User: The surface this antibody Fv covers is a mostly helical face, with adjoining loops, on an RWD domain-containing protein from Protostomia.

The target sequence is: MACLARLKEDIRVLETAFPRVHNRFQVLTATVDELTCRFIGRNGEKFDVQANITETYPQTAPIWFSDSEDASTLGIVGELANTKPEQFNILYQTKLLIEGYADSMI

The starting Fv is: VH: QVQLQQPGTELVNPGASLKMSCKTSGYIFTDFILHWVKQTPGQGLEWIGAINPENGKTSYSQKFKGKATLTTDTSSSTAYMQLSSLTSEDSAVYYCAREFFQGMDYWGQGTSVTVSS VL: QIVLTQSPSSLAVSVGEKVTLSCKSSQSLLNKEKGLNVLAWYQQKSGRSPKLLLHWTYLRNSGVPDRFTGSGSGTDFTLTISSVKAEDLAVYYCQQYAENPLTFGGGTKLEIK

Modelled complex:
């Protein structure tokens, strides 16, 4: 059972680290059920994505989604669906999310 | 691909100042904190300080306050470290490194500084 | 400031052996303002710059083989190489991100017999 205990530790690491991870990325909410992240574009526009964290974490990846119509955001969310098992933990997922936004032109 | 380019060697006179560069490419310069690290010959890594290129804010190890000054030029995606009042004890390899997820995930190749006697 | 003490200072092992390297902190890395157990490991080969292996104690950096694992909490941290390869010849450094000034351990030199 690496599920709940591992998830709680990963959340604590995220909450401790995130003001310093990237100048334009924020973790707004991190709980055992969900993660909400915000990326701030260079013009100040906000791009929010959410994840539902599954009962079998980290054996299964979080399920990311966004209400945004922004093409970069939708593309990044789509790429997270293609991650490998060693990348399913929320620390890796968040790293990939930030890298996706950093590679975009927003 | 992320790259941090540093000059390979610098030979300087005692008492002089040296400003060394760290030219970055492959990522958005202002998005990540940059660190500077000293390595003395044989071993020993020492953190000098860090700069946030977004706002120019710096932090320094107490040992290097007054010795090192960190700056950036966002138009050229380049970070700089100036060392003042050089002595033989400043002879070392100096690295710049990018911080991501509280790890220095990309390092320059280092600038080998020799302070001639 | 936080002092990190690495042991052993050096060791020599054969290819295929398991290696465990120790990093001990002079004070607990738990309950620090910036982060709990925020410890990184670096590999440095002769003539090269350091390479990030692990951060946040156990999180492997991209491209790092899974034979490298990290563990520990509080003051006692380890880097484990499950099956050493010849290319693992290097000095290994730990580093704490719990508080400024950021500090490194003195290193462990790994040699291959």

How should I read the comparisons?

Reply: Every structure and effect on binding here is computed, not measured. Each candidate is compared with the parent sequence, the best design so far. Numbering runs sequentially along each chain, without an antibody scheme.

User: How would you describe the impact of glutamine in place of light-chain Leu102?

Reply: Negligible, the prediction says. This CDR-L3 leucine only grazes target Arg20 and glutamine finds no lasting contact, so little seems at stake. The parent sequence stays.

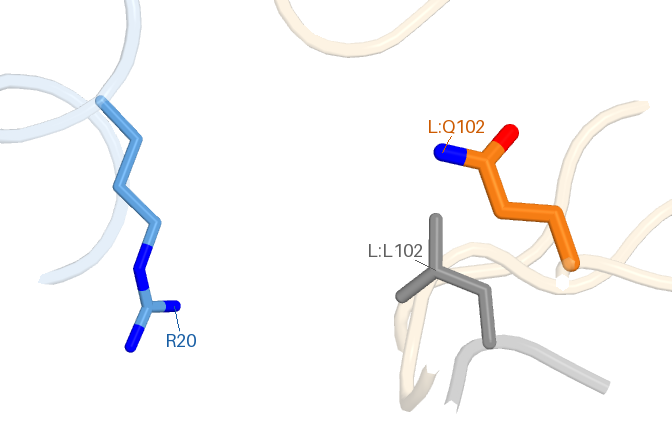
Glutamine (orange) in place of light-chain Leu102 (gray), with target Arg20 (blue). The close-ups each come from a single predicted structure, whose polar contacts are dashed; the text counts only contacts that most of the models share.

User: Lysine in place of light-chain Ser62 would impair recognition of the target. True?

Reply: Not true; predicted recognition improves. In CDR-L2, serine hardly reaches target Tyr92 and Lys95, whereas lysine lies against target Glu99 and forms a salt bridge with Asp103. A long, positive side chain probably suits this acidic patch. This candidate becomes the parent sequence.

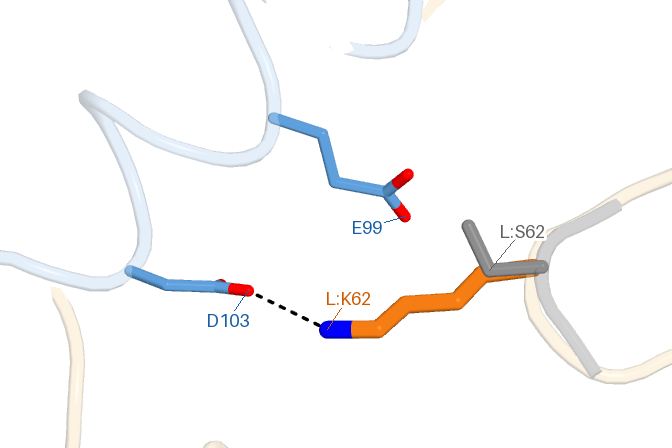
Lysine in place of light-chain Ser62, with target Glu99 and Asp103, the old binder overlaid on the new pose.

User: Does glycine in place of heavy-chain Asp31 give the target a stronger partner?

Reply: No, a far weaker one is predicted. This CDR-H1 aspartate hydrogen-bonds to and rests on target His22, and pairs with Arg24. Glycine has no side chain for either job, and no reliable binding arrangement emerges. We keep aspartate.

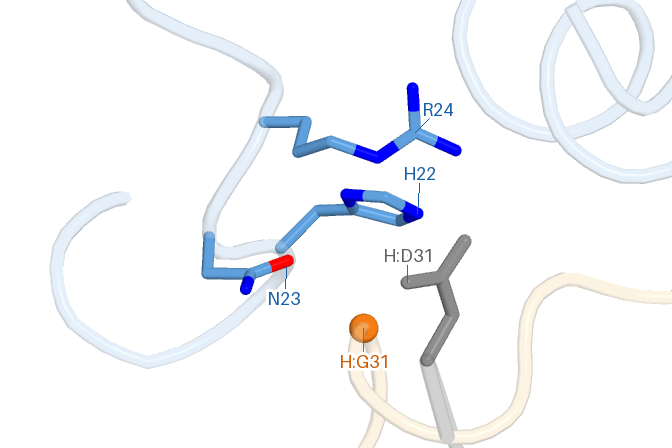
Glycine in place of heavy-chain Asp31, with target His22, Asn23 and Arg24.

User: Does isoleucine in place of light-chain Leu59 sacrifice binding strength?

Reply: No, computed strength is preserved. The CDR-L2 leucine leans on target Tyr92, which isoleucine only brushes, so that contact appears dispensable. With no gain, leucine stays.

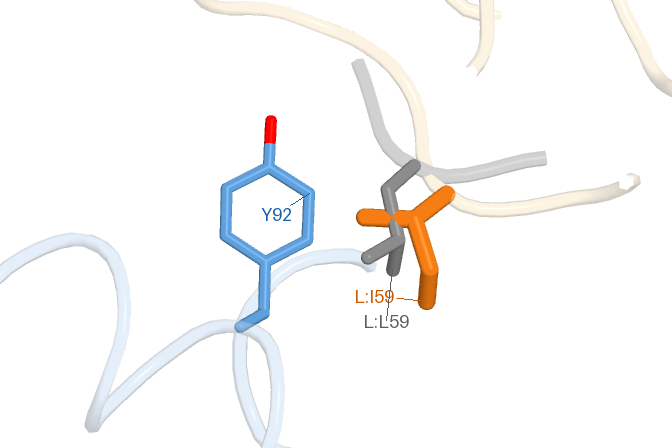
Isoleucine in place of light-chain Leu59, with target Tyr92.

User: With glycine in place of heavy-chain Phe100, is binding tightened or loosened?

Reply: Greatly loosened, by the look of the prediction. This CDR-H3 ring nestles against target Val21, Lys95, Ile98 and Glu99. Glycine presumably leaves a hollow there, and the complex can no longer be modelled with confidence. The mutation is dropped.

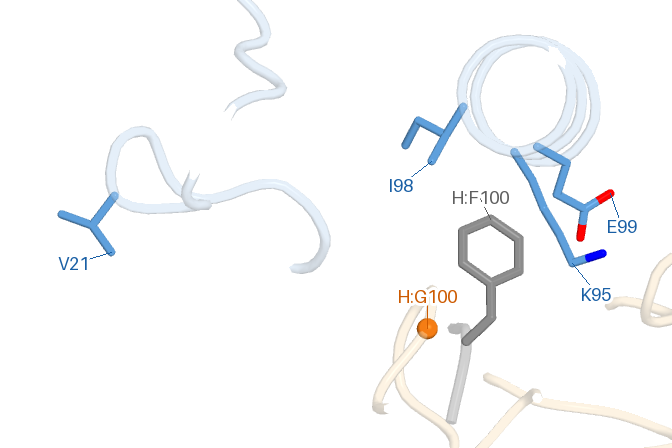
Glycine in place of heavy-chain Phe100, with target Val21, Lys95, Ile98 and Glu99.

User: What is the impact of aspartate in place of light-chain His55?

Reply: Negative, by prediction. This framework histidine lies against target Lys95, while aspartate holds no steady contact. Opposite charge apparently cannot make up for the ring's lost packing, so histidine remains.

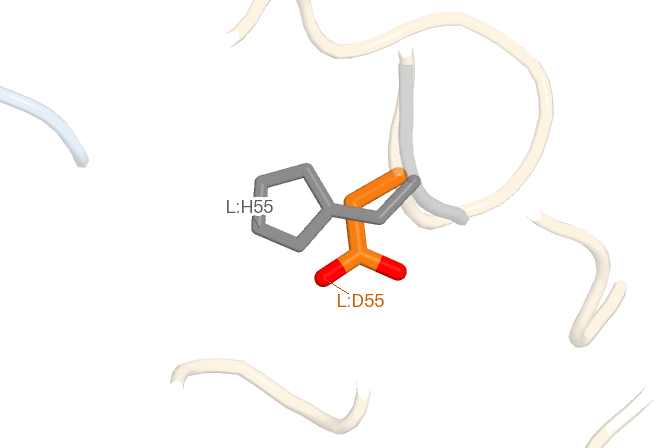
Aspartate in place of light-chain His55, the old binder overlaid on the new pose, with no target residue close enough to draw.

User: Leucine in place of light-chain Asn61 would impair recognition. True?

Reply: True, predicted recognition is severely impaired. This CDR-L2 asparagine only skims target Lys95 and Glu99, yet with leucine the placement of the Fv becomes uncertain. Such light contacts don't explain the loss, though a nonpolar group may sit poorly among those charges. Asparagine stays.

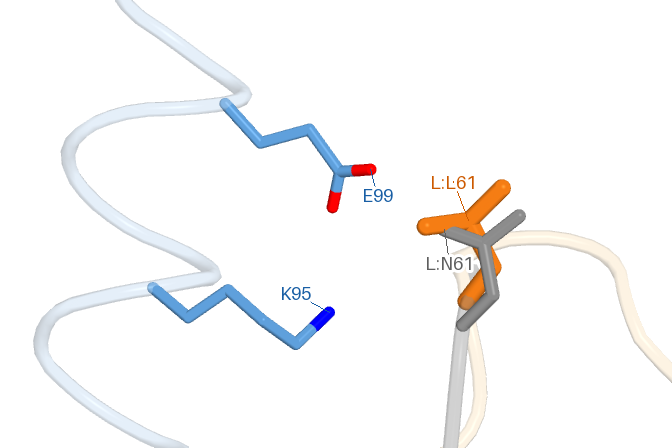
Leucine in place of light-chain Asn61, with target Lys95 and Glu99.

User: Could you check whether leucine in place of light-chain Lys34 makes a stronger partner?

Reply: Yes, a stronger one, as modelled. The CDR-L1 lysine touches target Thr16 and Ala17; leucine packs against Ala17 and Arg20, and its backbone hydrogen-bonds to Arg12. Light-chain Glu33 also gains a salt bridge with target Arg20. Removing a positive charge near these arginines plausibly lets the loop settle. This is the new parent sequence.

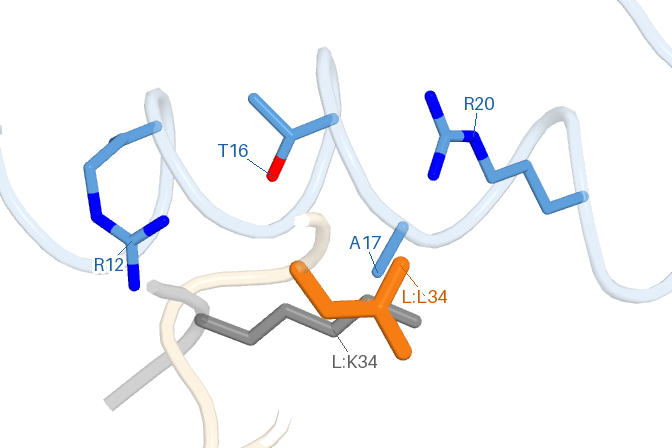
Leucine in place of light-chain Lys34, with target Arg12, Thr16, Ala17 and Arg20.

User: Does asparagine in place of heavy-chain Asp31 sacrifice binding strength?

Reply: Yes, predicted strength falls sharply. Aspartate engages target His22 and Arg24, while asparagine, like glycine, yields no trustworthy complex. Since asparagine is similar in size but neutral, the charge facing Arg24 is probably what matters. Aspartate is retained.

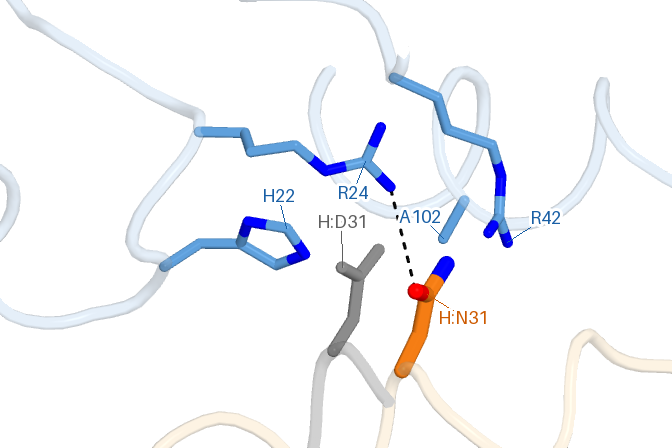
Asparagine in place of heavy-chain Asp31, with target His22, Arg24, Arg42 and Ala102.

User: Does phenylalanine in place of light-chain Tyr58 tighten or loosen binding?

Reply: It tightens modelled binding. The CDR-L2 tyrosine just grazes target Arg6, Val13 and Leu91; without the hydroxyl, the ring settles onto Leu91, which may prefer a nonpolar neighbour. Elsewhere, heavy-chain Gly26 gains a backbone hydrogen bond with target Ser104, though heavy-chain Asp31 loses its hydrogen bond to target His22. The mutation joins the parent sequence.

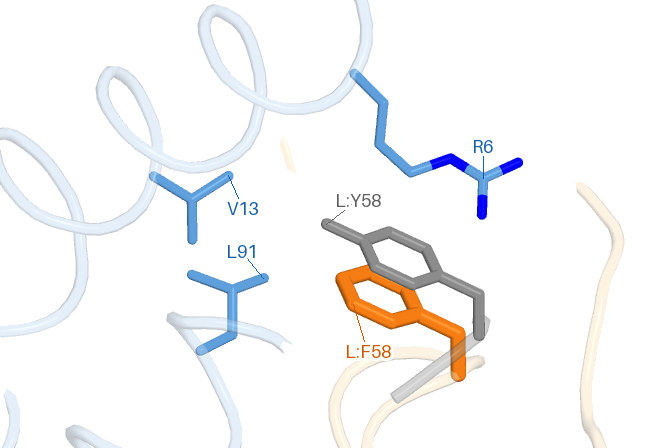
Phenylalanine in place of light-chain Tyr58, with target Arg6, Val13 and Leu91.

User: How would you describe the impact of asparagine in place of light-chain Arg60?

Reply: Negative, according to the calculation. This CDR-L2 arginine hydrogen-bonds to the backbone of target Glu86. Asparagine, probably too short for that, merely brushes target Tyr92 and Lys95, and heavy-chain Asp105 ends up near the like-charged target Glu99. Arginine stays.

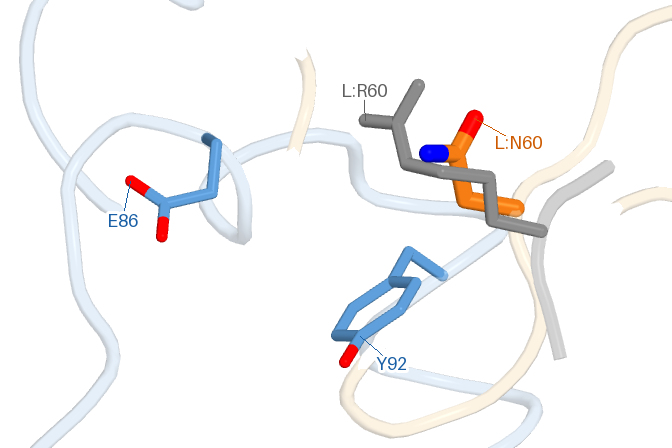
Asparagine in place of light-chain Arg60, with target Glu86 and Tyr92.

User: Serine in place of light-chain Lys62 would impair recognition. True?

Reply: True, predicted recognition is heavily impaired. In this parent sequence, lysine rests on target Glu99, while serine scarcely touches target Lys95 and Leu96. Heavy-chain contacts with target Ala102, Asp103 and Ser104 also go, suggesting that lysine helps position the whole Fv. It is kept.

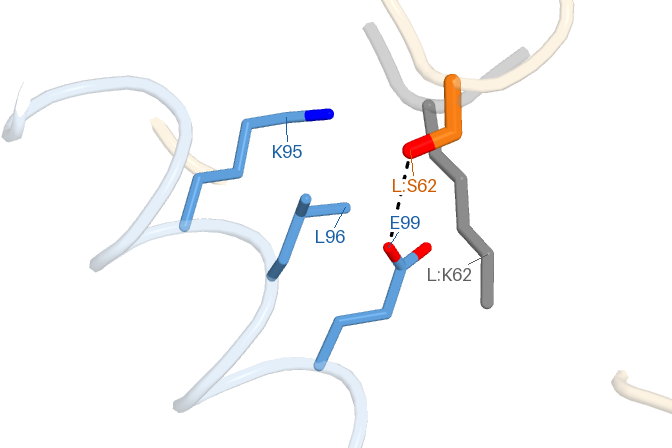
Serine in place of light-chain Lys62, with target Lys95, Leu96 and Glu99.

User: Does tyrosine in place of heavy-chain Phe32 give the target a stronger partner?

Reply: No, the computed partner is much weaker. The CDR-H1 phenylalanine touches target His22 and Ala102; tyrosine keeps only His22, and heavy-chain Arg98 loses its salt bridge with target Asp103. The added hydroxyl may not fit here. Phenylalanine remains.

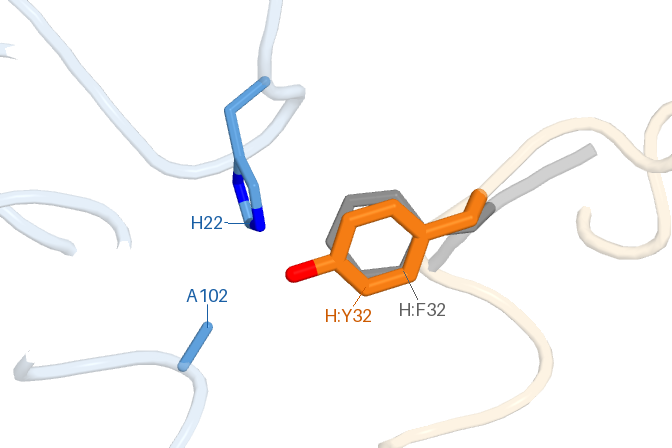
Tyrosine in place of heavy-chain Phe32, with target His22 and Ala102.

User: Does methionine in place of heavy-chain Phe100 sacrifice binding strength?

Reply: No, expected strength holds. Methionine covers the same target residues: Val21, Ile98, Glu99 and Ala102. Taken with the glycine result, this suggests a need for hydrophobic bulk, aromatic or not. The parent sequence is unchanged.

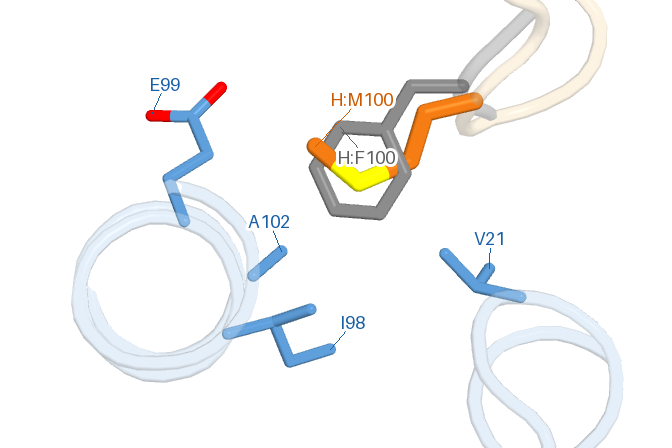
Methionine in place of heavy-chain Phe100, with target Val21, Ile98, Glu99 and Ala102.

User: With isoleucine in place of heavy-chain Phe101, is binding tightened or loosened?

Reply: Much loosened, in the model. This CDR-H3 ring spans target Phe18, Val21, Lys95 and Ile98, but isoleucine reaches only Val21 and Lys95. The smaller, branched side chain seems unable to fill the site, so phenylalanine stays.

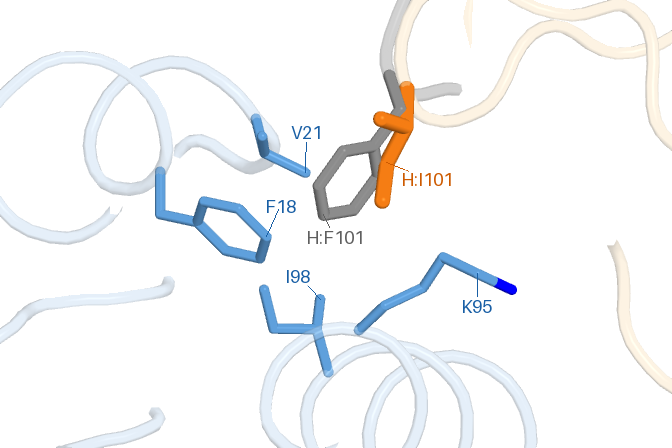
Isoleucine in place of heavy-chain Phe101, with target Phe18, Val21, Lys95 and Ile98.

User: What is the impact of threonine in place of light-chain Leu34?

Reply: The predicted impact is negative. Threonine keeps the backbone hydrogen bond to target Arg12 and the contact with Ala17, but loses Arg20. Leucine's nonpolar reach therefore seems to count, beyond its lack of charge, and it is retained.

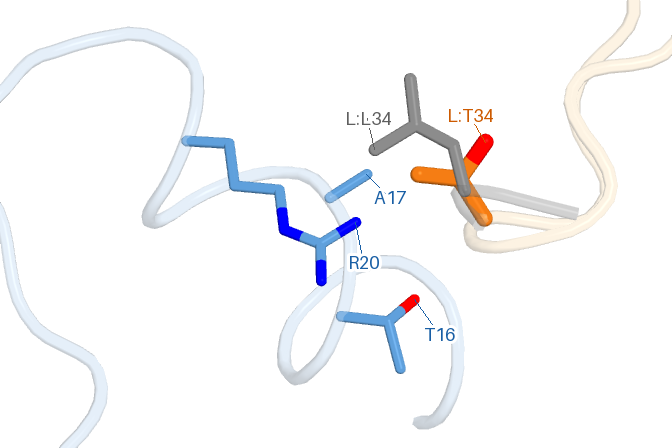
Threonine in place of light-chain Leu34, with target Thr16, Ala17 and Arg20.

User: Which design comes out best overall?

Reply: The one with three light-chain mutations: leucine in place of Lys34, phenylalanine in place of Tyr58 and lysine in place of Ser62. Its interface is confidently modelled, and its predicted binding is far better than at the start.

Its sequence is: VH: QVQLQQPGTELVNPGASLKMSCKTSGYIFTDFILHWVKQTPGQGLEWIGAINPENGKTSYSQKFKGKATLTTDTSSSTAYMQLSSLTSEDSAVYYCAREFFQGMDYWGQGTSVTVSS VL: QIVLTQSPSSLAVSVGEKVTLSCKSSQSLLNKELGLNVLAWYQQKSGRSPKLLLHWTFLRNKGVPDRFTGSGSGTDFTLTISSVKAEDLAVYYCQQYAENPLTFGGGTKLEIK

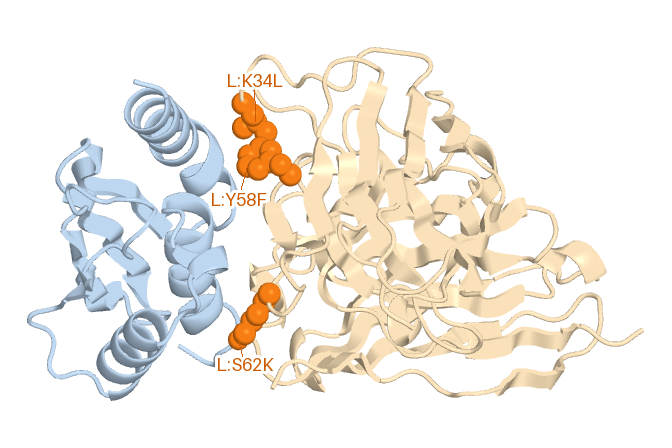
The final complex, target pale blue and binder pale orange, with side chains that differ from the start as orange spheres.

User: What does this target want from a binder?

Reply: The predictions favor hydrophobic bulk over target Phe18, Val21 and Ile98, supplied by phenylalanine or methionine at heavy-chain 100 and phenylalanine at heavy-chain 101. They also favor phenylalanine over tyrosine at heavy-chain 32 and light-chain 58, and leucine at light-chain 34 against target Ala17 and Arg20.

Around that packing, they favor aspartate at heavy-chain 31 facing target Arg24, lysine at light-chain 62 beside target Glu99, and arginine at light-chain 60 reaching the backbone of target Glu86. Light-chain His55 and Asn61, both near target Lys95, are best kept, while light-chain 59 and 102 tolerate the mutations tried.

The predictions argue against shrinking the CDR-H3 side chains, neutralizing heavy-chain Asp31, shortening light-chain Arg60 or Lys62, and putting leucine at light-chain 61.